Interviewer: The target is an ImmA/IrrE family metallo-endopeptidase from Phycisphaerales.

Target sequence: MALRYEEMTRTMLAEYGVRVRKWRTSMSGVAWQVTYHDGTVARLIEAPRPRGPMSAAVFLHEIGHHAIGFRTYSPRCLEEYHAWAFALEQMHRWDLNVTESVRRRMHASLSYAVHKALRRGLLNLPPELIPFRDPPAPRAPAPNTPAPKTLVP

Starting minibinder: MPRLLSMRMELTRRRTPDGDLVPARTTVTKLPADGGPVVTETFDPRLYVDDDEALDIAVRILTDAMLDYALGRRAPPVEVPVIVTPADPAR

Predicted complex (target, then binder):
């Protein structure tokens, strides 16, 4: 597993021509590009170093923005959808476990992007985003979780 | 690049709340050491950002890219899209 994350990281950076400015210690990131007047393009990210399913998903999500191309999709929530779809597709390609936590992170991120778009006046939500409009359902309680107390006034 | 006595760089930023490209006027004024004419160049690179954090990052990236241009290391930047992924998307 450790060698698979390392090989995936190296291969994905090379395949998409992406450089890492900084490895982050949180599950956060930045994807950006600089197009220069001579037509050259620099492609960069900050991301967590892939060491498990969540860090791999966030890393691949940042790679996903470079893979799909900035502004290829509109509105921005559709762009986020395709970047996350890319991340999950690559996790399958590399035989990495797409855990429930990863799926919930994708859902939460897309729900946030949808609400941002709706607050800013989006009229027609892309059909791909409809399943993500509401935040993910609360996580099921662990086995043997005590029943909730009934409050008496 | 000709030897320079001095160089001044001025950057003007604008915000857009909707993630549209933001023109970022950048003026570079170069004074050659050999007494040649003062050269002033104006650039209007586009920043593609959808919040204040992405804008702050894009301005820093643009500043570094313009410095590379001023030092003769690269052509000037024309477009800088930036997307930020927060650790807690519920915020």
């Amino acid at each position: 597993m450790a060698l698979r994350y390392e090989e995936m990281t190296r291969t994905m950076l090379a395949e998409y021509g992406v450089r890492v400015r900084k490895w982050r210690t949180s599950m956060s990131g930045v994807a950006w590009q600089v197009t220069y007047h001579d037509g050259t393009v620099a492609r960069l990210i900050e991301a967590p170093r892939p060491r498990g399913p969540m860090s791999a998903a966030v890393f691949l999500h940042e790679i996903g923005h470079h893979a799909i191309g900035f502004r290829t999709y509109s509105p921005r929530c559709l762009e986020e959808y395709h970047a996350w779809a890319f991340a999950l597709e690559q996790m399958h390609r590399w035989d990495l476990n797409v855990t429930e936590s990863v799926r919930r992170r994708m859902h939460a991120s897309l729900s946030y992007a949808v609400h941002k778009a709706l607050r800013r006046g989006l009229l027609n939500l892309p059909p791909e985003l409809i399943p993500f409009r509401d935040p993910p359902a609360p996580r099921a309680p662990a086995p043997n979780t005590p029943a909730p107390k009934t409050l008496v006034p | 690049m000709p030897r320079l006595l001095s160089m001044r760089m001025e950057l003007t930023r604008r915000r857009t709340p909707d993630g549209d490209l933001v023109p970022a006027r950048t003026t570079v004024t170069k004074l050659p050491a050999d007494g040649g004419p003062v050269v002033t160049e104006t650039f209007d690179p586009r920043l593609y950002v959808d919040d204040d954090e992405a804008l702050d990052i894009a301005v820093r990236i643009l500043t570094d890219a313009m410095l590379d241009y001023a030092l003769g290391r690269r052509a000037p930047p024309v477009e800088v899209p930036v997307i930020v992924t927060p650790a807690d998307p519920a915020r």

Every structure and every change in binding here is a computer prediction, not a measurement.

What does P17->W + V49->E + P77->M do?

Designer: It underperforms the start in silico by a wide margin. The binder's W17 finds no lasting partner, and M77 rests on target Y36, which proline only brushed. E49 gains salt bridges to target R76 and K116, but binder D51 loses its bridge to K116, and binder Y48 leaves target R71. The new charge may displace existing contacts, though no swap can be blamed separately.

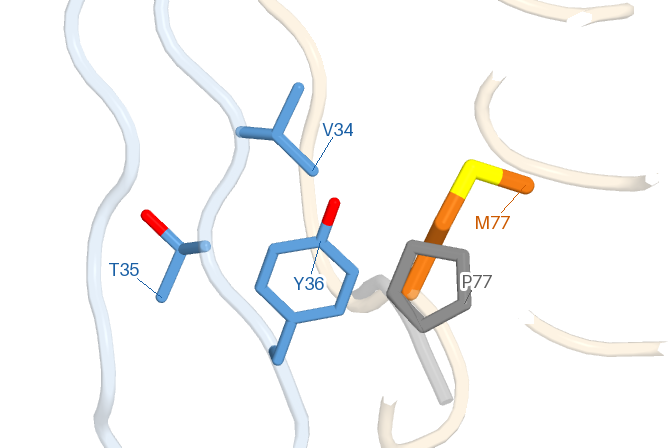
P77->M beside target V34, T35 and Y36, with the old side chain gray, the new one orange and target residues blue. Throughout, dashed lines are the polar contacts of just the one model drawn; the description keeps to bonds found in a majority of the models.

Interviewer: How about P77->V + V80->Y + P81->R?

Designer: This is a much poorer predicted binder than the start. Positions 80 and 81 lie in the binder strand that pairs with a target strand. Y80 meets target V34 as valine did, and V77, in the preceding loop, touches target V34 and Y36. R81 keeps the backbone hydrogen bond to target Q33 but gives up proline's packing there and brings positive charge near target R71. Repulsion may contribute.

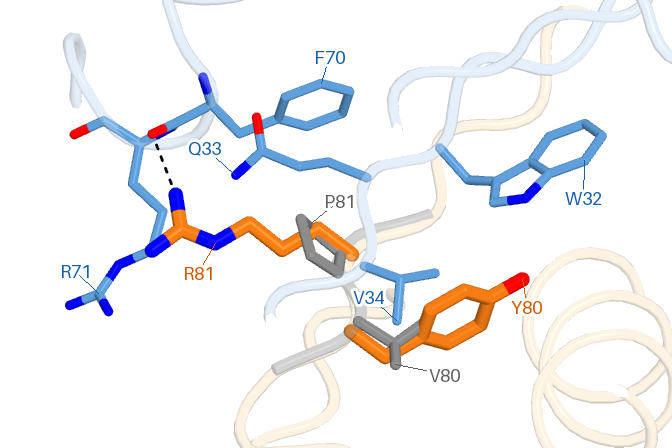
P81->R and V80->Y with target W32, Q33, V34, F70 and R71.

Interviewer: And A75->S + P81->D?

Designer: It is level with the start in silico, so the start remains the running best. In the binder's loop, alanine only touched target D38, while serine's hydroxyl allows hydrogen bonds to that side chain and the backbone of H37 and D38. D81 adds a hydrogen bond to target Q33 and a salt bridge to R71. These contacts bring no net gain, perhaps because polar groups must shed water to make them.

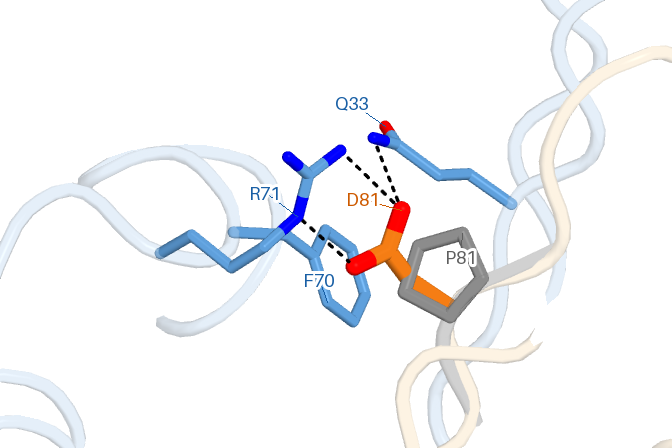
P81->D with target Q33, F70 and R71.

Interviewer: What comes of D18->R + P76->K + P89->M?

Designer: The design underperforms the start in silico. Binder position 18 has no regular partner before or after. K76 keeps the backbone hydrogen bond to target H37 but loses proline's side-chain contact. M89 still lies against A108, S109 and Y112 on a target helix, but misses R105. Both prolines may offer a fit and rigidity that flexible chains lack.

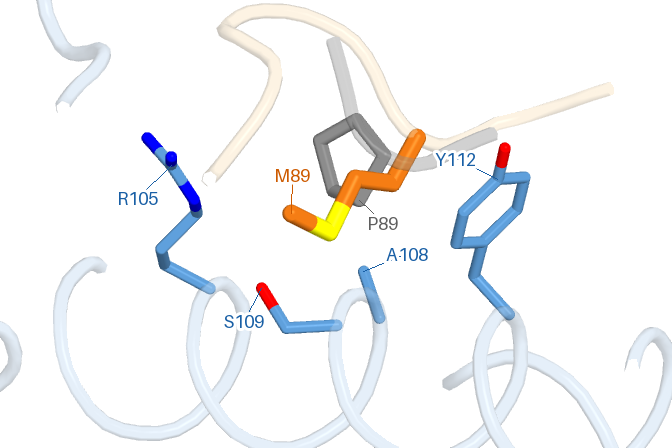
P89->M with target R105, A108, S109 and Y112.

Interviewer: What about A75->S + V80->I?

Designer: This pair outperforms the start in silico and becomes the running best. The binder's S75 again hydrogen-bonds around target H37 and D38. I80 meets target V34 as valine did, with a slightly larger branched side chain well suited to a strand. Serine gave no gain alongside D81, so isoleucine may matter, or aspartate may have masked a benefit.

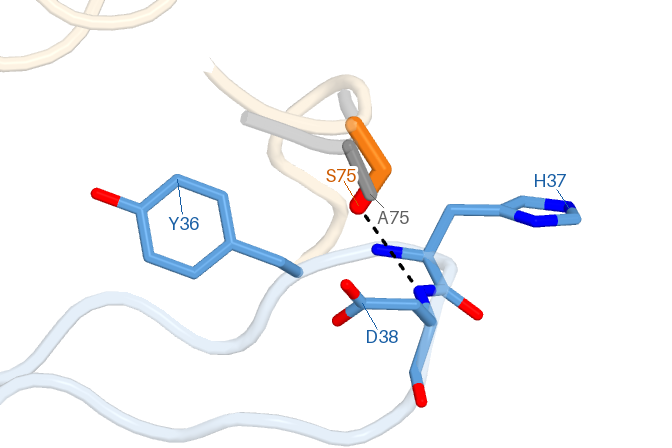
A75->S with target Y36, H37 and D38.

Interviewer: On that background, what does Y48->W + R74->M + V78->I give?

Designer: A poorer predicted binder than the running best. The binder's W48 lies against target R71 as tyrosine did, and I78 repeats valine's contacts with target T35, Y36 and H37. M74 keeps target Y36, adds T40 and removes a positive charge near R19. That all looks harmless. Elsewhere, binder D18 loses a hydrogen bond it makes to target S74 in the running best, but the cause of the decline is unclear.

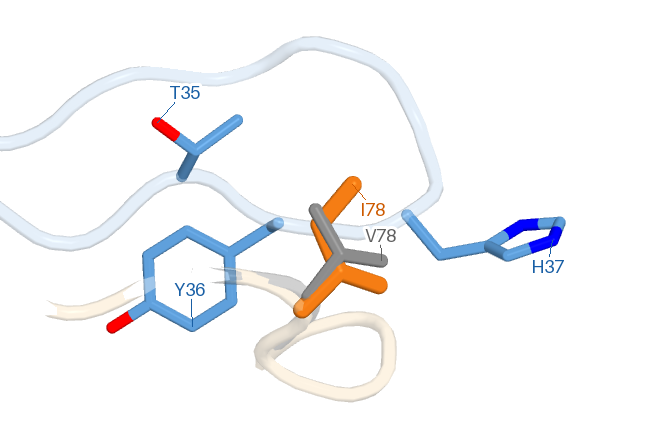
V78->I with target T35, Y36 and H37.

Interviewer: How does P81->G + V82->I fare?

Designer: It underperforms the running best in silico. In the binder's pairing strand, I82 touches target W32 just as valine did. G81 retains its backbone hydrogen bond but has no side chain to cover target Q33 and F70. Lost packing and a floppier strand are plausible costs, though glycine isn't tested alone.

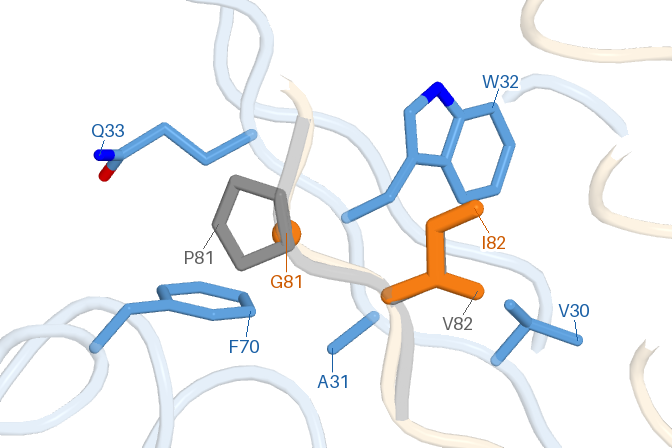
P81->G and V82->I with target V30, A31, W32, Q33 and F70.

Interviewer: What happens with Y48->I + T85->D?

Designer: The result is a poorer predicted binder than the running best. The binder's I48 still touches target R71. At the end of the pairing strand, T85 hydrogen-bonded to target E62. Aspartate loses that bond and puts negative charge near target E62 and E80, a likely penalty. The neighboring binder loop also loses contacts with target R105.

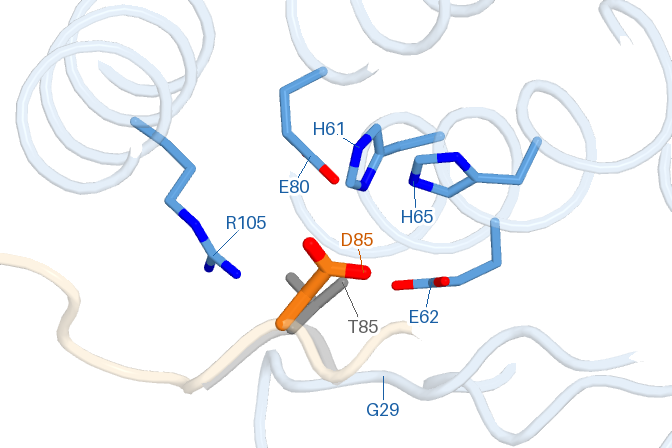
T85->D with target G29, H61, E62, H65, E80 and R105.

Interviewer: And Y48->R + P81->D?

Designer: In silico, it underperforms the running best. The binder's R48 keeps tyrosine's contact with target R71 but sets like charges together. D81 again bridges to R71 and hydrogen-bonds to target Q33, while binder D18 loses its bond to target S74. An added salt bridge evidently doesn't ensure a gain, but the swaps' separate effects are unknown.

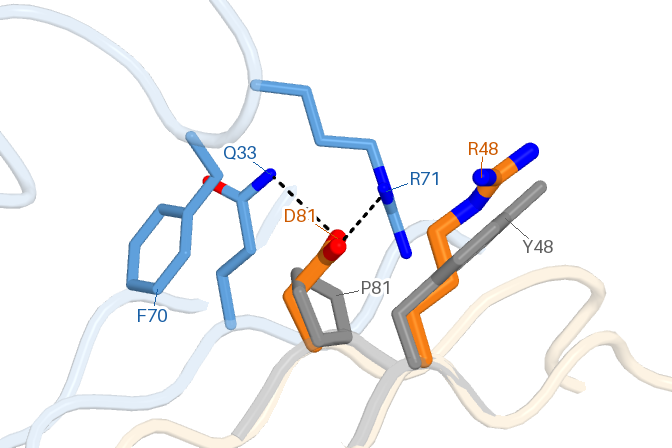
P81->D and Y48->R with target Q33, F70 and R71.

Interviewer: What about M1->G + Y48->R + D51->S?

Designer: It is a better predicted binder, and all three swaps enter the running best. Binder position 1 stays off the interface, and R48 again sits against the positive target R71. S51 only grazes target K116, giving up aspartate's salt bridge, while binder D20 gains one with target R120. These contacts don't clearly explain the gain. Since R48 also appears in the previous step, its effect can't be judged apart from its companions.

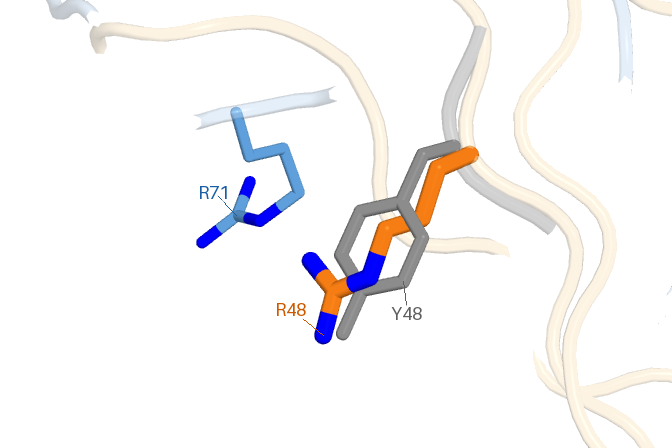
Y48->R beside target R71.

Interviewer: From there, what does D18->N + S75->L do?

Designer: It ties with the running best in silico and isn't kept. The binder's N18 preserves the hydrogen bond to target S74 but loses aspartate's contacts with P75 and the R76 backbone. L75 touches target D38 without serine's hydrogen bonds, which suggests those bonds are dispensable here.

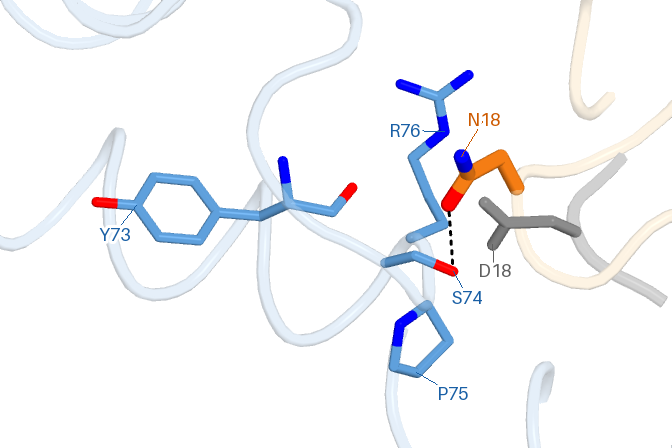
D18->N with target Y73, S74, P75 and R76.

Interviewer: How about D18->L + P81->L + A87->D?

Designer: It is neither a better nor a poorer predicted binder, so the running best stands. The binder's L18 touches target S74 but loses the hydrogen bonds. L81 covers target Q33 and F70, like proline, and reaches R71. D87 trades a backbone hydrogen bond to target R105 for a salt bridge and touches M27. Gains and losses may cancel.

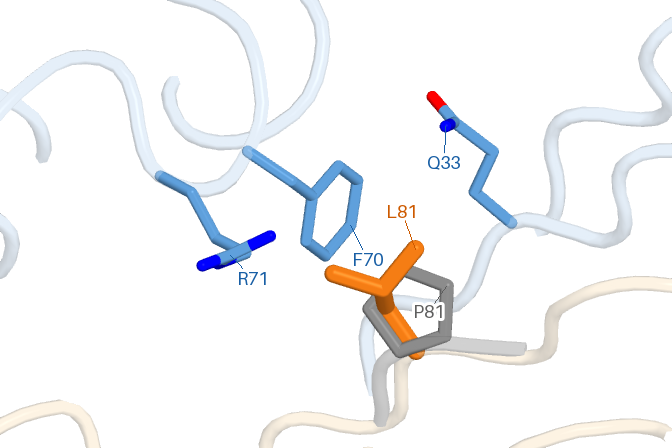
P81->L with target Q33, F70 and R71.

Interviewer: What does V78->I + T85->M give?

Designer: Another draw with the running best in silico, and it is set aside. The binder's I78 extends its side-chain contact from target H37 to T35 and Y36. M85 loses the hydrogen bond to target E62 but keeps H61 and reaches V58, W84 and R105. Nonpolar contact may compensate, without the repulsion aspartate brought.

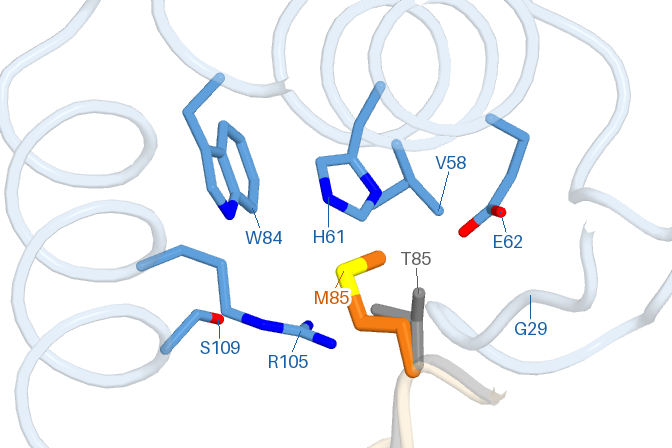
T85->M with target G29, V58, H61, E62, W84, R105 and S109.

Interviewer: And R15->K + I61->R?

Designer: Predicted binding is about unchanged, and the running best stays. The binder's K15 remains a positive charge against target R120. On the binder's helix, R61 keeps isoleucine's contact with target W32 and also meets the like-charged R21. Arginine's long hydrocarbon stem may stand in for isoleucine against the ring.

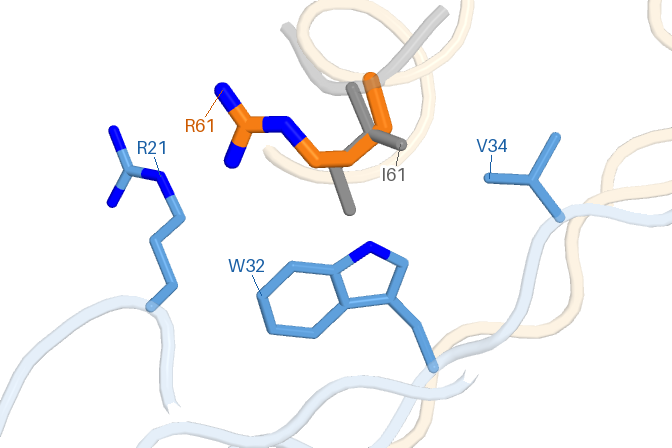
I61->R with target R21, W32 and V34.

Interviewer: What comes of R15->K + E79->D?

Designer: It matches the running best in silico without replacing it. The binder's K15 stays near target R120, though no longer pressed against it. Binder D79 keeps glutamate's backbone hydrogen bond to target T35. That bond doesn't involve the side chain, which may be why shortening it is tolerated.

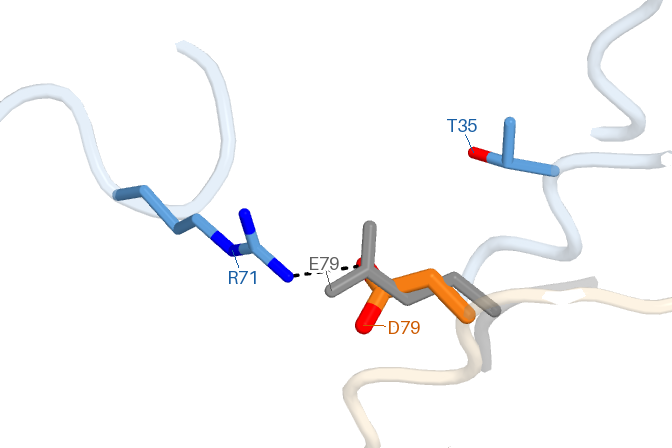
Binder E79->D with target T35 and R71.

Interviewer: How does D18->Q + G19->D + I83->Y fare?

Designer: It performs about like the running best in silico and isn't adopted. The binder's Q18 shifts its hydrogen bonds from target S74 and R76 to R71 and the Y73 backbone. D19 bridges to target R71, where glycine merely skimmed R120. Y83 keeps isoleucine's contacts with target A31, H65, F70 and R76 and adds a hydrogen bond to target E79. Binder D50 loses its bridge to target K116, possibly offsetting the additions.

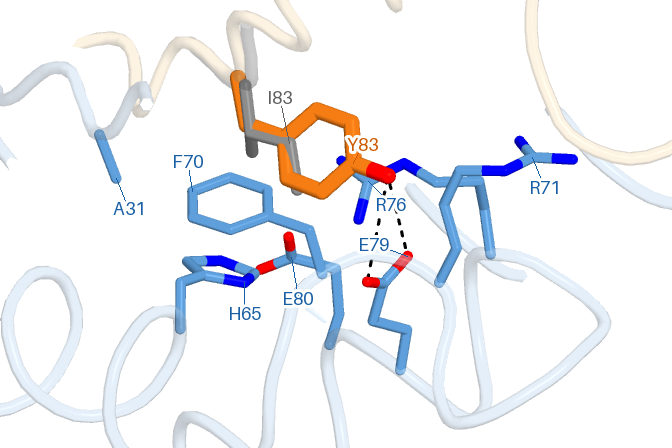
I83->Y with target A31, H65, F70, R71, R76, E79 and E80.

Interviewer: Which design is best overall?

Designer: The one carrying M1->G + Y48->R + D51->S + A75->S + V80->I. It is a better predicted binder than the start, with a confidently modelled interface.

Final sequence: GPRLLSMRMELTRRRTPDGDLVPARTTVTKLPADGGPVVTETFDPRLRVDSDEALDIAVRILTDAMLDYALGRRSPPVEIPVIVTPADPAR

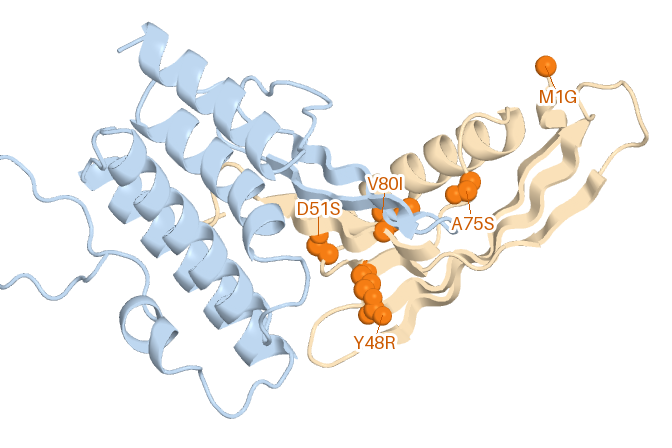
The whole final complex, with the target pale blue, the binder pale orange and side chains that differ from the start as orange spheres.

Interviewer: What does this target want from a binder?

Designer: The predictions favor backbone pairing of binder residues 76 to 85 along target H37 to G29, supported by mostly nonpolar side chains. Binder I80 meets target V34, V82 and I61 meet W32, I57 and V84 meet V30, and isoleucine or tyrosine at 83 lies against H65, F70 and R76. Proline or leucine suits binder position 81, and threonine or methionine suits 85. Binder P76 and P89 seem worth keeping against target H37 and the R105 helix.

Around that core, the best design uses binder S75 to hydrogen-bond with target D38, though leucine is tolerated, and acidic D20 and D50 to meet target R120, R76 and K116.

The predictions argue against arginine or glycine at binder position 81 and aspartate at 85, near the target's glutamates, although each appears only with other swaps. Nor do they reward extra salt bridges or hydrogen bonds automatically, since several designs gain them without improving.